User: The target is magnesium-dependent phosphatase 1 from Endopterygota.

Target sequence: MTTWSVQNLNKKIEGLDLIAFDLDYTLWPFFVDCSDPPFKKAGKHVVDACGGKVKPYPDSTNILQRLSSLGYKIAIASRTSAVKEAKELINLFGWKQYINYQEIYPGCKVTHFTQFKKESKIPFDRMIFFDDEERNIVDINRLGSVAILVKRGVNNTVVAEGLDYFVRVQNQKQ

Starting binder: MRNVTIRFFRATLPDGDSFFLAYAAEIDDDGDPTDDEDDLLDLAQDVASSNGSVSASDVTITEID

Here is the predicted structure of the unmutated complex.
């Protein structure tokens, strides 16, 4: 019986220390390099240069806040060339307070994860990764991290099921 | 509300190289996966795109337990 639910995010999982996320179509439903900067706050909303609202997926902010409050290290791994714009949105969405590591630049995400390990001292098998692109999932699995392919962004259920999967994989190695 | 389960696949390339994918798949209200063969074809197309000159028809996707 699979009993994971949003409520199962109430305790940090032993053996899991770092949770990494892609940005485009993982935490927000767009490609930041195809957006219309500059961005700014307009009341409670973030808007682009054309006045259009820019929003993450509905659960993204709560996920980051909740995981951070539980004691996980949170990392961003993005291949976008729009580095400045991505960091601006992270700031405007209020996410900087939750994120411990940001690696945002083109190239294979093995480079991004190597930097996470170097800076955090956390080994790859204590990391989980959510990304919408198969090539990134393949590369990070080969490093020894659990990587979950998500095609419709994260929500509380996706994250809860991914963490449950991490526990199951961890137990099978014993 | 969107419900999800993790499905586990092996993708095999024409040169025999293979890799594993854990996929957050949608499920219906009864807990059954709603993905079908068209979704698996899309997955093969994505794998092929990630590997340059590999054709999607040459990628084999096999679900594993």
């Amino acid at each position: 019986m699979t009993t994971w639910s949003v409520q199962n995010l109430n305790k940090k999982i032993e053996g899991l220390d770092l949770i990494a996320f892609d940005l485009d179509y993982t935490l927000w439903p767009f490609f930041v390099d195809c957006s219309d900067p500059p961005f700014k706050k307009a009341g409670k909303h973030v808007v682009d240069a054309c006045g259009g609202k820019v929003k993450p997926y509905p659960d993204s902010t709560n996920i980051l806040q909740r995981l951070s409050s539980l004691g996980y290290k949170i990392a961003i791994a993005s291949r976008t060339s729009a580095v400045k714009e991505a960091k601006e949105l992270i700031n405007l969405f209020g996410w900087k307070q939750y994120i411990n590591y940001q690696e945002i630049y083109p190239g294979c995400k093995v480079t991004h994860f190597t930097q996470f390990k170097k800076e955090s001292k956390i080994p790859f098998d204590r990391m989980i990764f959510f990304d919408d692109e198969e090539r990134n999932i393949v590369d990070i699995n080969r490093l020894g991290s659990v990587a979950i392919l998500v095609k419709r962004g994260v929500n509380n259920t996706v994250v809860a099921e991914g963490l449950d999967y991490f526990v199951r994989v961890q137990n099978q190695k014993q | 509300m969107r419900n999800v389960t993790i499905r586990f696949f092996r993708a095999t390339l024409p040169d025999g190289d293979s890799f594993f994918l854990a996929y957050a798949a949608e499920i219906d209200d009864d807990g059954d996966p709603t993905d079908d063969e068209d979704d698996l074809l899309d997955l093969a197309q994505d794998v092929a795109s990630s590997n340059g000159s590999v054709s999607a028809s040459d990628v084999t996707i096999t679900e594993i337990d």

Advisor: All structures and binding effects described here are computed predictions, not measurements.

User: What happens when the binder takes Val4 to His and Ala24 to Lys?

Advisor: Val4 rests against the target's Thr157 and Val158, while Ala24 forms a backbone hydrogen bond with its Leu149. Predicted affinity falls, and no reliable pose emerges. Larger, polar side chains may fit poorly here.

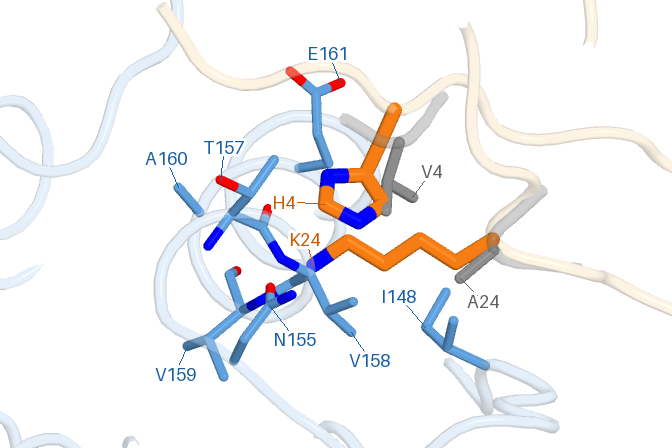
Val4 to His and Ala24 to Lys, overlaid on the earlier pose near Ile148, Thr157 and Val158, with old side chains gray, new ones orange and target residues blue. Dashes in these pictures mark polar contacts in a single prediction; only those that persist from model to model count as bonds in the text.

User: What about Thr5 to Ala and Asp17 to Gly?

Advisor: Thr5 grazes the target's Glu161, and Asp17 forms a salt bridge with its Arg142. The pair is computed to be unfavorable, with uncertain placement. Losing the bridge may contribute.

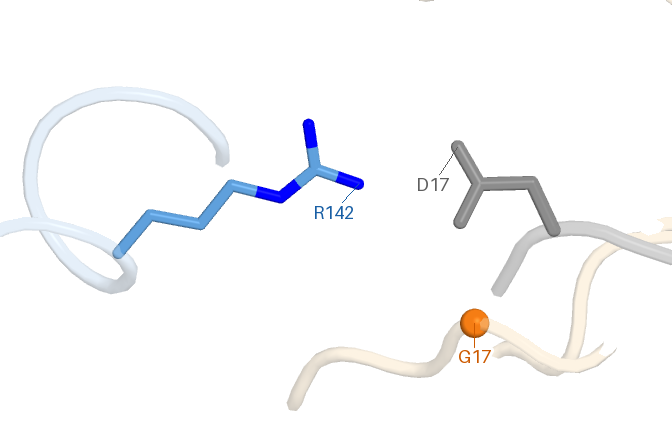
Asp17 to Gly beside target Arg142.

User: And Phe8 to Trp, Tyr23 to Phe and Glu26 to Asp?

Advisor: On the target, Phe8 brushes Tyr165, Tyr23 contacts Leu149 and Lys151, and Glu26 pairs with Arg152. Predicted affinity rises, making this the working design. Trp8 reaches target Tyr165, Val169 and Gln172, Phe23 keeps Leu149, and Asp26 retains the salt bridge. The larger indole ring plausibly helps, though its effect is not isolated.

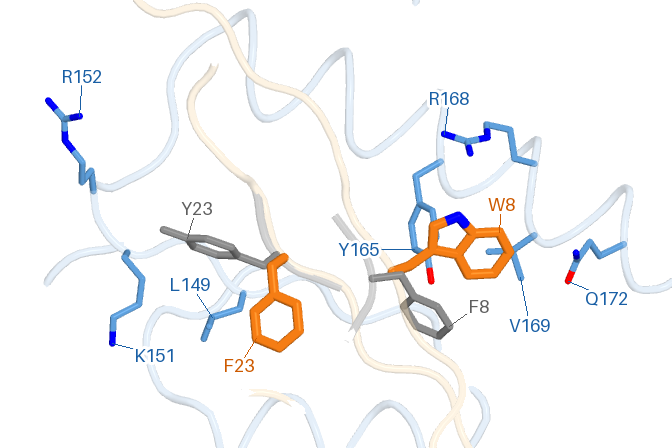
Phe8 to Trp and Tyr23 to Phe near target Leu149, Tyr165, Val169 and Gln172.

User: How do Asp46 to Arg and Asn51 to Gln fare?

Advisor: Asp46 now has no stable contact, and Asn51 hydrogen-bonds to the target's Asp139 and Arg142. The mutations are predicted to be advantageous, and both are kept. Arg46 forms a salt bridge with target Glu134, while Gln51 bonds to Asn141 and Arg142. Complementary charge and longer reach may outweigh the loss of binder Asp17's bridge.

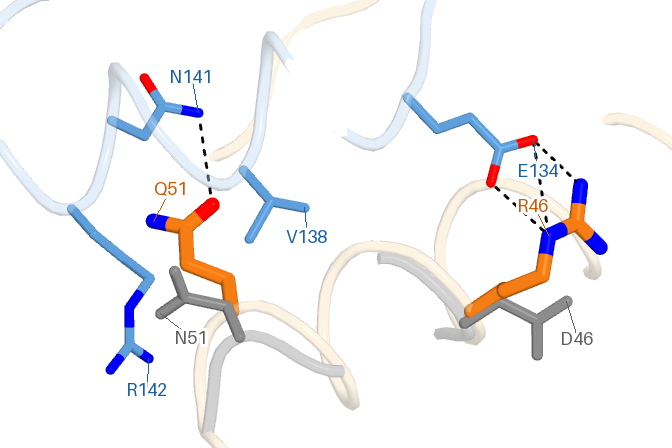
Asp46 to Arg and Asn51 to Gln near target Glu134, Asn141 and Arg142, with the old binder overlaid on the new pose.

User: What about Trp8 to Leu and Ala22 to Val?

Advisor: Trp8 covers the target's Tyr165, Arg168 and Val169. Ala22 sits against its Ile148 and Tyr165 and pairs backbones with Leu149. Predicted affinity falls sharply, without a dependable pose. Leucine offers less surface, and branched valine may crowd the strand pairing.

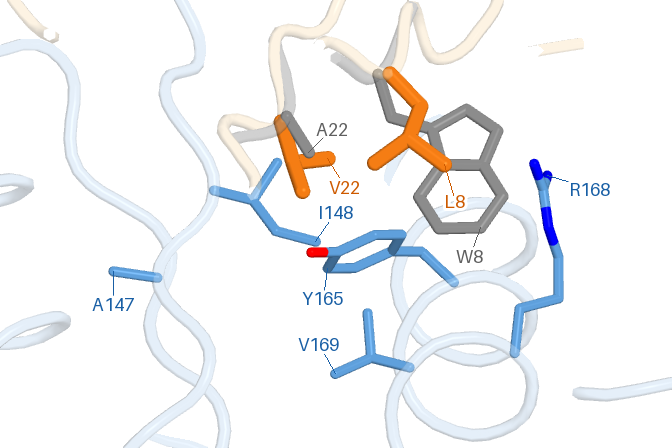
Trp8 to Leu and Ala22 to Val near target Ile148, Tyr165 and Arg168.

User: Suppose we take Arg2 to Gly, Leu21 to Asp and Leu43 to Ile.

Advisor: Arg2 hydrogen-bonds to the target backbone at Arg152 and Gly153. Leu21 skims target Asn141 and Tyr165, and Leu43 meets Glu134 and Leu149. The set is predicted to be very damaging, leaving the pose unresolved. Glycine cannot make those side-chain bonds, and aspartate suits strands poorly, so either could matter.

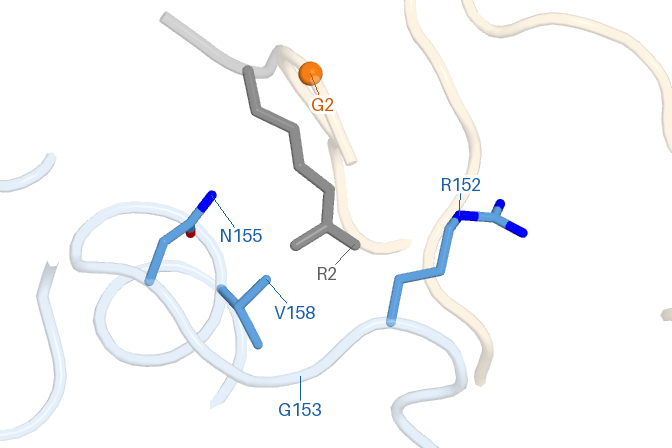
Arg2 to Gly, overlaid on the earlier pose near target Arg152 and Gly153.

User: And Arg2 to Tyr, Gln51 to Phe and Asp65 to Glu?

Advisor: Arg2 and Gln51 make the hydrogen bonds just described, while Asp65 hardly reaches the target's Arg168. This is expected to reduce affinity greatly, and no credible pose results. The rings probably cannot reproduce those polar contacts.

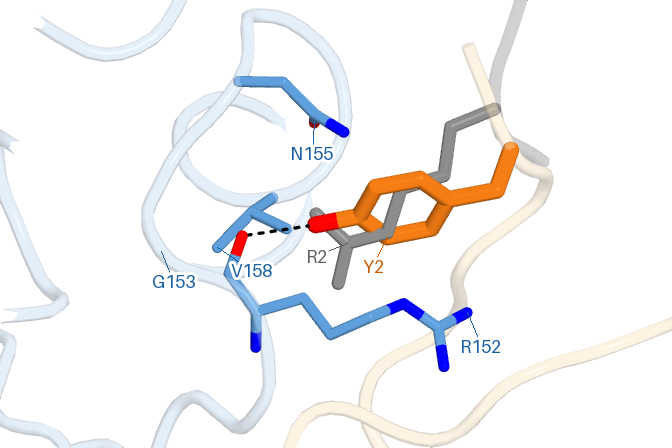
Arg2 to Tyr near target Arg152 and Gly153.

User: What follows from Ile6 to Met, Leu43 to Asn and Gln51 to Glu?

Advisor: On the target, Ile6 touches Glu161, Leu43 touches Glu134 and Leu149, and Gln51 bonds to Asn141 and Arg142. The combination is computed to be strongly unfavorable, with placement in doubt. Asparagine gives up nonpolar surface and glutamate loses a hydrogen-bond donor, both possible causes.

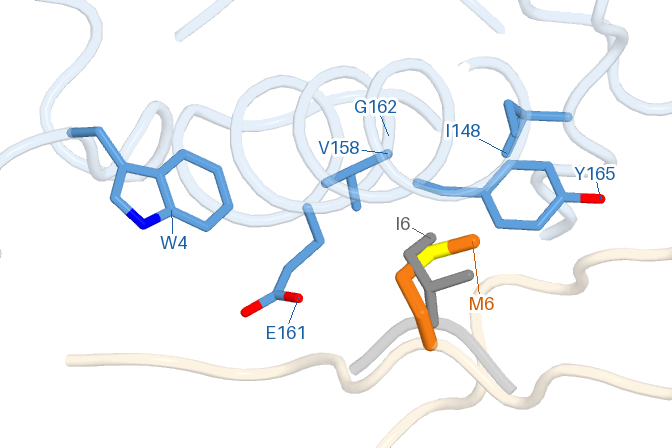
Ile6 to Met near target Ile148, Glu161 and Tyr165.

User: How about Val47 to Leu and Ser50 to Ala?

Advisor: These helix residues lie against the target's Glu134 and Val138, respectively. Predicted affinity rises substantially, and both join the working design. Their partners stay the same, so contacts alone do not explain the gain. Leucine and alanine favor helices more than valine and serine do, which may steady this segment.

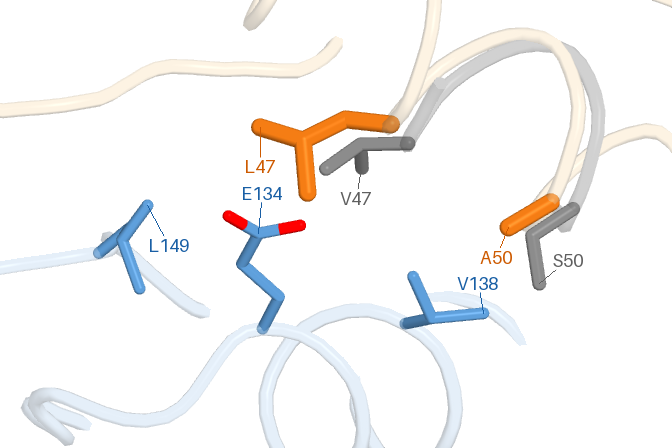
Val47 to Leu and Ser50 to Ala near target Glu134 and Val138.

User: What about Arg2 to Pro, Ile6 to Leu and Leu43 to Met?

Advisor: Arg2 holds the target's Arg152 and Gly153, Ile6 contacts its Trp4, Glu161 and Tyr165, and Leu43 its Glu134, Leu149 and Lys151. The trial is expected to reduce affinity. Pro2 touches target Asn155, Leu6 trades Trp4 for Ile148, and Met43 keeps the same partners. Arg2's hydrogen bonds and binder Asp35's bridge to target Arg152 disappear, perhaps loosening that edge.

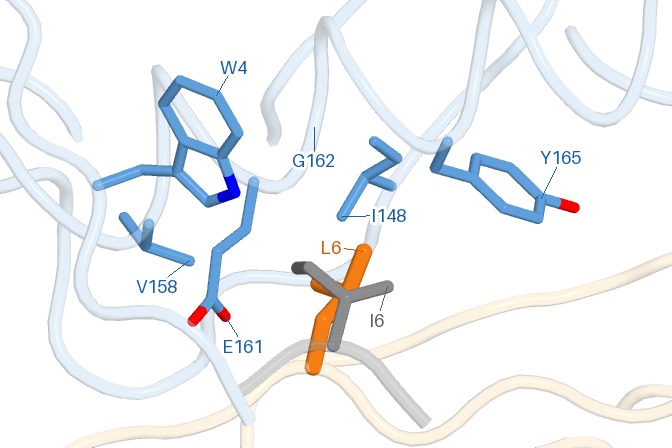
Ile6 to Leu near target Trp4, Ile148 and Glu161.

User: And Ile6 to Phe with Trp8 to Met?

Advisor: Both residues touch the target's Trp4 and Tyr165, with Trp8 extending to Arg168, Val169 and Gln172. Predicted affinity falls steeply. Phe6 gains target Ile148 and Gly162, but Met8 keeps only Tyr165 and Arg168. Binder Ala22 also loses its backbone bond to target Leu149, suggesting disturbed strand pairing.

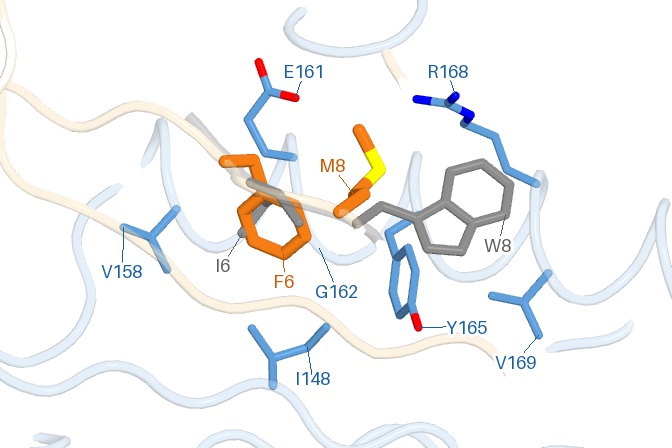
Ile6 to Phe and Trp8 to Met near target Ile148, Tyr165 and Arg168.

User: What do Phe23 to Lys, Leu43 to Arg and Ile64 to Asp do?

Advisor: Phe23 and Leu43 both pack against the target's Leu149, while Ile64 has no lasting contact. The mutations are predicted to be highly damaging, and the binder finds no convincing position. Two positive charges near nonpolar Leu149 and positive Lys151 on the target are a likely liability.

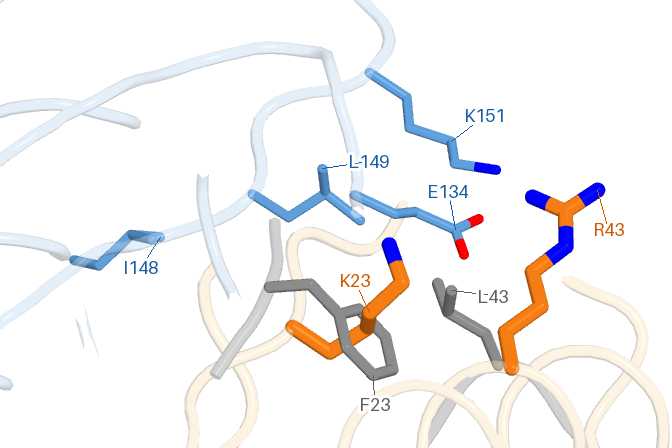
Phe23 to Lys and Leu43 to Arg, overlaid on the earlier pose near target Leu149 and Lys151.

User: How about Leu41 to Ile and Ile64 to Gln?

Advisor: Neither residue consistently touches the target. The pair is expected to enhance affinity and is carried forward. Ile41 stays off the interface, while Gln64 makes a backbone hydrogen bond with target Thr2. Binder Thr5 gains bonds to target Trp4 and Glu161, so the benefit may be indirect.

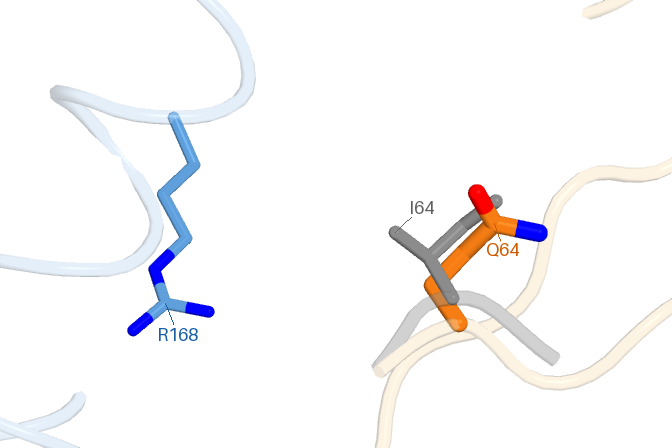
Ile64 to Gln near target Arg168.

User: And Ala22 to Gln with Ser53 to Ala?

Advisor: Ala22 pairs with the target's Leu149 beside Tyr165, and Ser53 hydrogen-bonds to its Arg142. The result is computed to be very unfavorable, with no trustworthy pose. Glutamine may crowd position 22, as valine might have, and alanine removes the bonding hydroxyl.

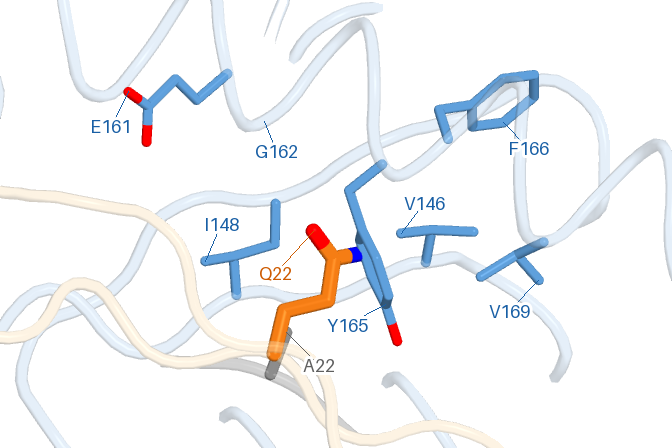
Ala22 to Gln, overlaid on the earlier pose near target Ile148 and Tyr165.

User: What about Ile6 to Tyr and Leu21 to Val?

Advisor: Ile6 lies against the target's Trp4 and Glu161, while Leu21 only brushes its Tyr165. Predicted affinity falls markedly, and the pose is uncertain. Since methionine, leucine and phenylalanine also fare poorly at position 6, isoleucine's shape may matter, though none is tested alone.

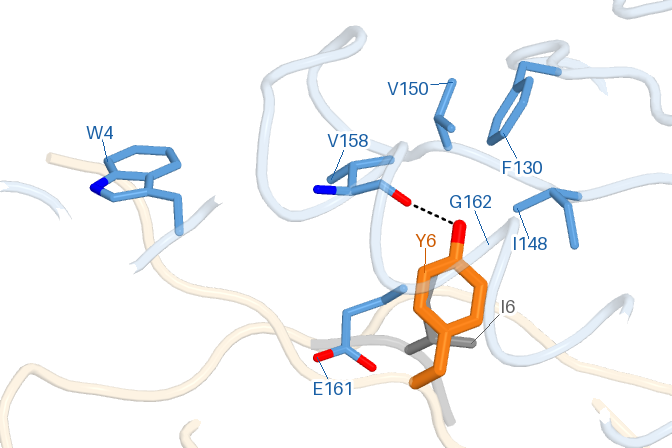
Ile6 to Tyr near target Trp4, Ile148 and Glu161.

User: Suppose we take Leu47 to Met, Ala50 to Glu and Gln51 to Asn.

Advisor: On the target, Leu47 meets Glu134, Ala50 meets Val138, and Gln51 bonds to Asn141 and Arg142. The set is predicted to be damaging. Met47 adds target Ile137 and Val138, Glu50 still touches Val138, and Asn51 keeps both bonds. Charge against nonpolar Val138 may be costly, as may the loss of binder Thr5's hydrogen bonds.

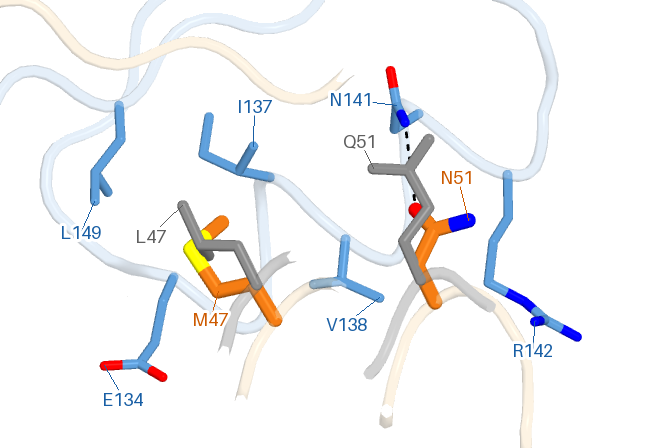
Leu47 to Met and Gln51 to Asn near target Glu134, Val138 and Asn141.

User: And Met1 to Gln, Leu21 to Glu and Ser57 to Ala?

Advisor: Met1 and Ser57 have no steady partners, and Leu21 grazes the target's Tyr165. This is expected to reduce affinity considerably. Glu21 gains a hydrogen bond to target Asn141, but the binder loses bonds to target Gly153 and Trp4. The contacts leave the size of the drop unexplained.

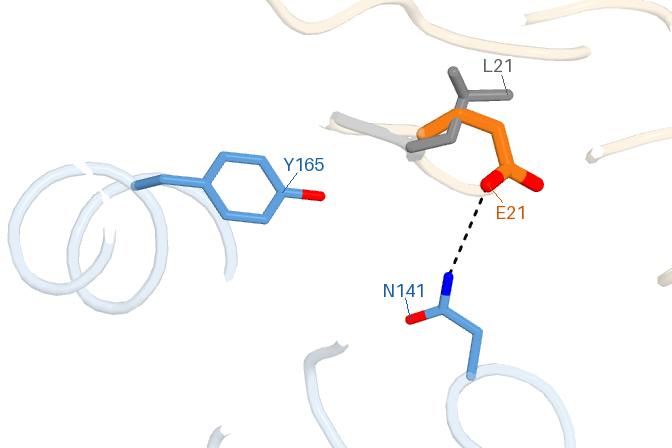
Leu21 to Glu near target Asn141 and Tyr165.

User: Which design comes out best, and what does this target want?

Advisor: The best is the working design completed by Leu41 to Ile and Ile64 to Gln. Its modelled interface is confident, and its predicted affinity is far above the start's.

Final binder: MRNVTIRWFRATLPDGDSFFLAFAADIDDDGDPTDDEDDLIDLAQRLASAQGSVSASDVTITEQD

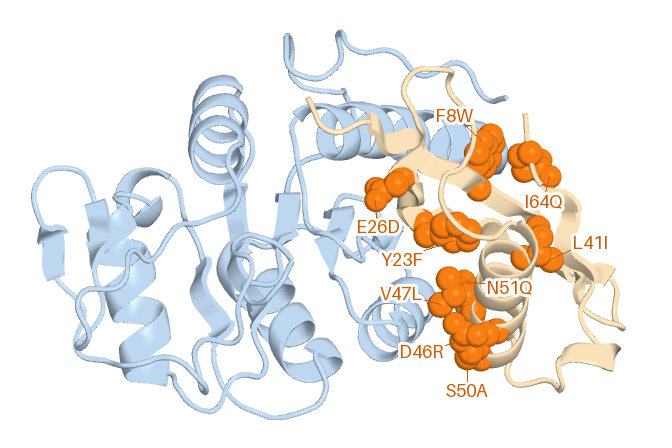
The final complex, with the target pale blue, the binder pale orange and side chains that differ from the start as orange spheres.

The predictions favor a binder strand paired with target Leu149 through small Ala22 and Ala24, with nonpolar Phe23 and Leu43 covering that leucine. Along the target helix from Thr157 to Gln172, they favor the binder's branched Val4 and Ile6 and broad Trp8. On the binder helix, Leu47 and Ala50 suit target Glu134 and Val138.

The favored polar contacts run from binder Arg2 and Asp26 to the target's Arg152 loop, from Arg46 to its Glu134, and from Gln51 and Ser53 to its Asn141 and Arg142 region.

The predictions argue against enlarging binder positions 22 and 24, shrinking Trp8, replacing Arg2, Ile6 or Leu21, and placing charges against target Leu149 or Val138. Because every trial combines mutations, these single-position preferences remain inferences.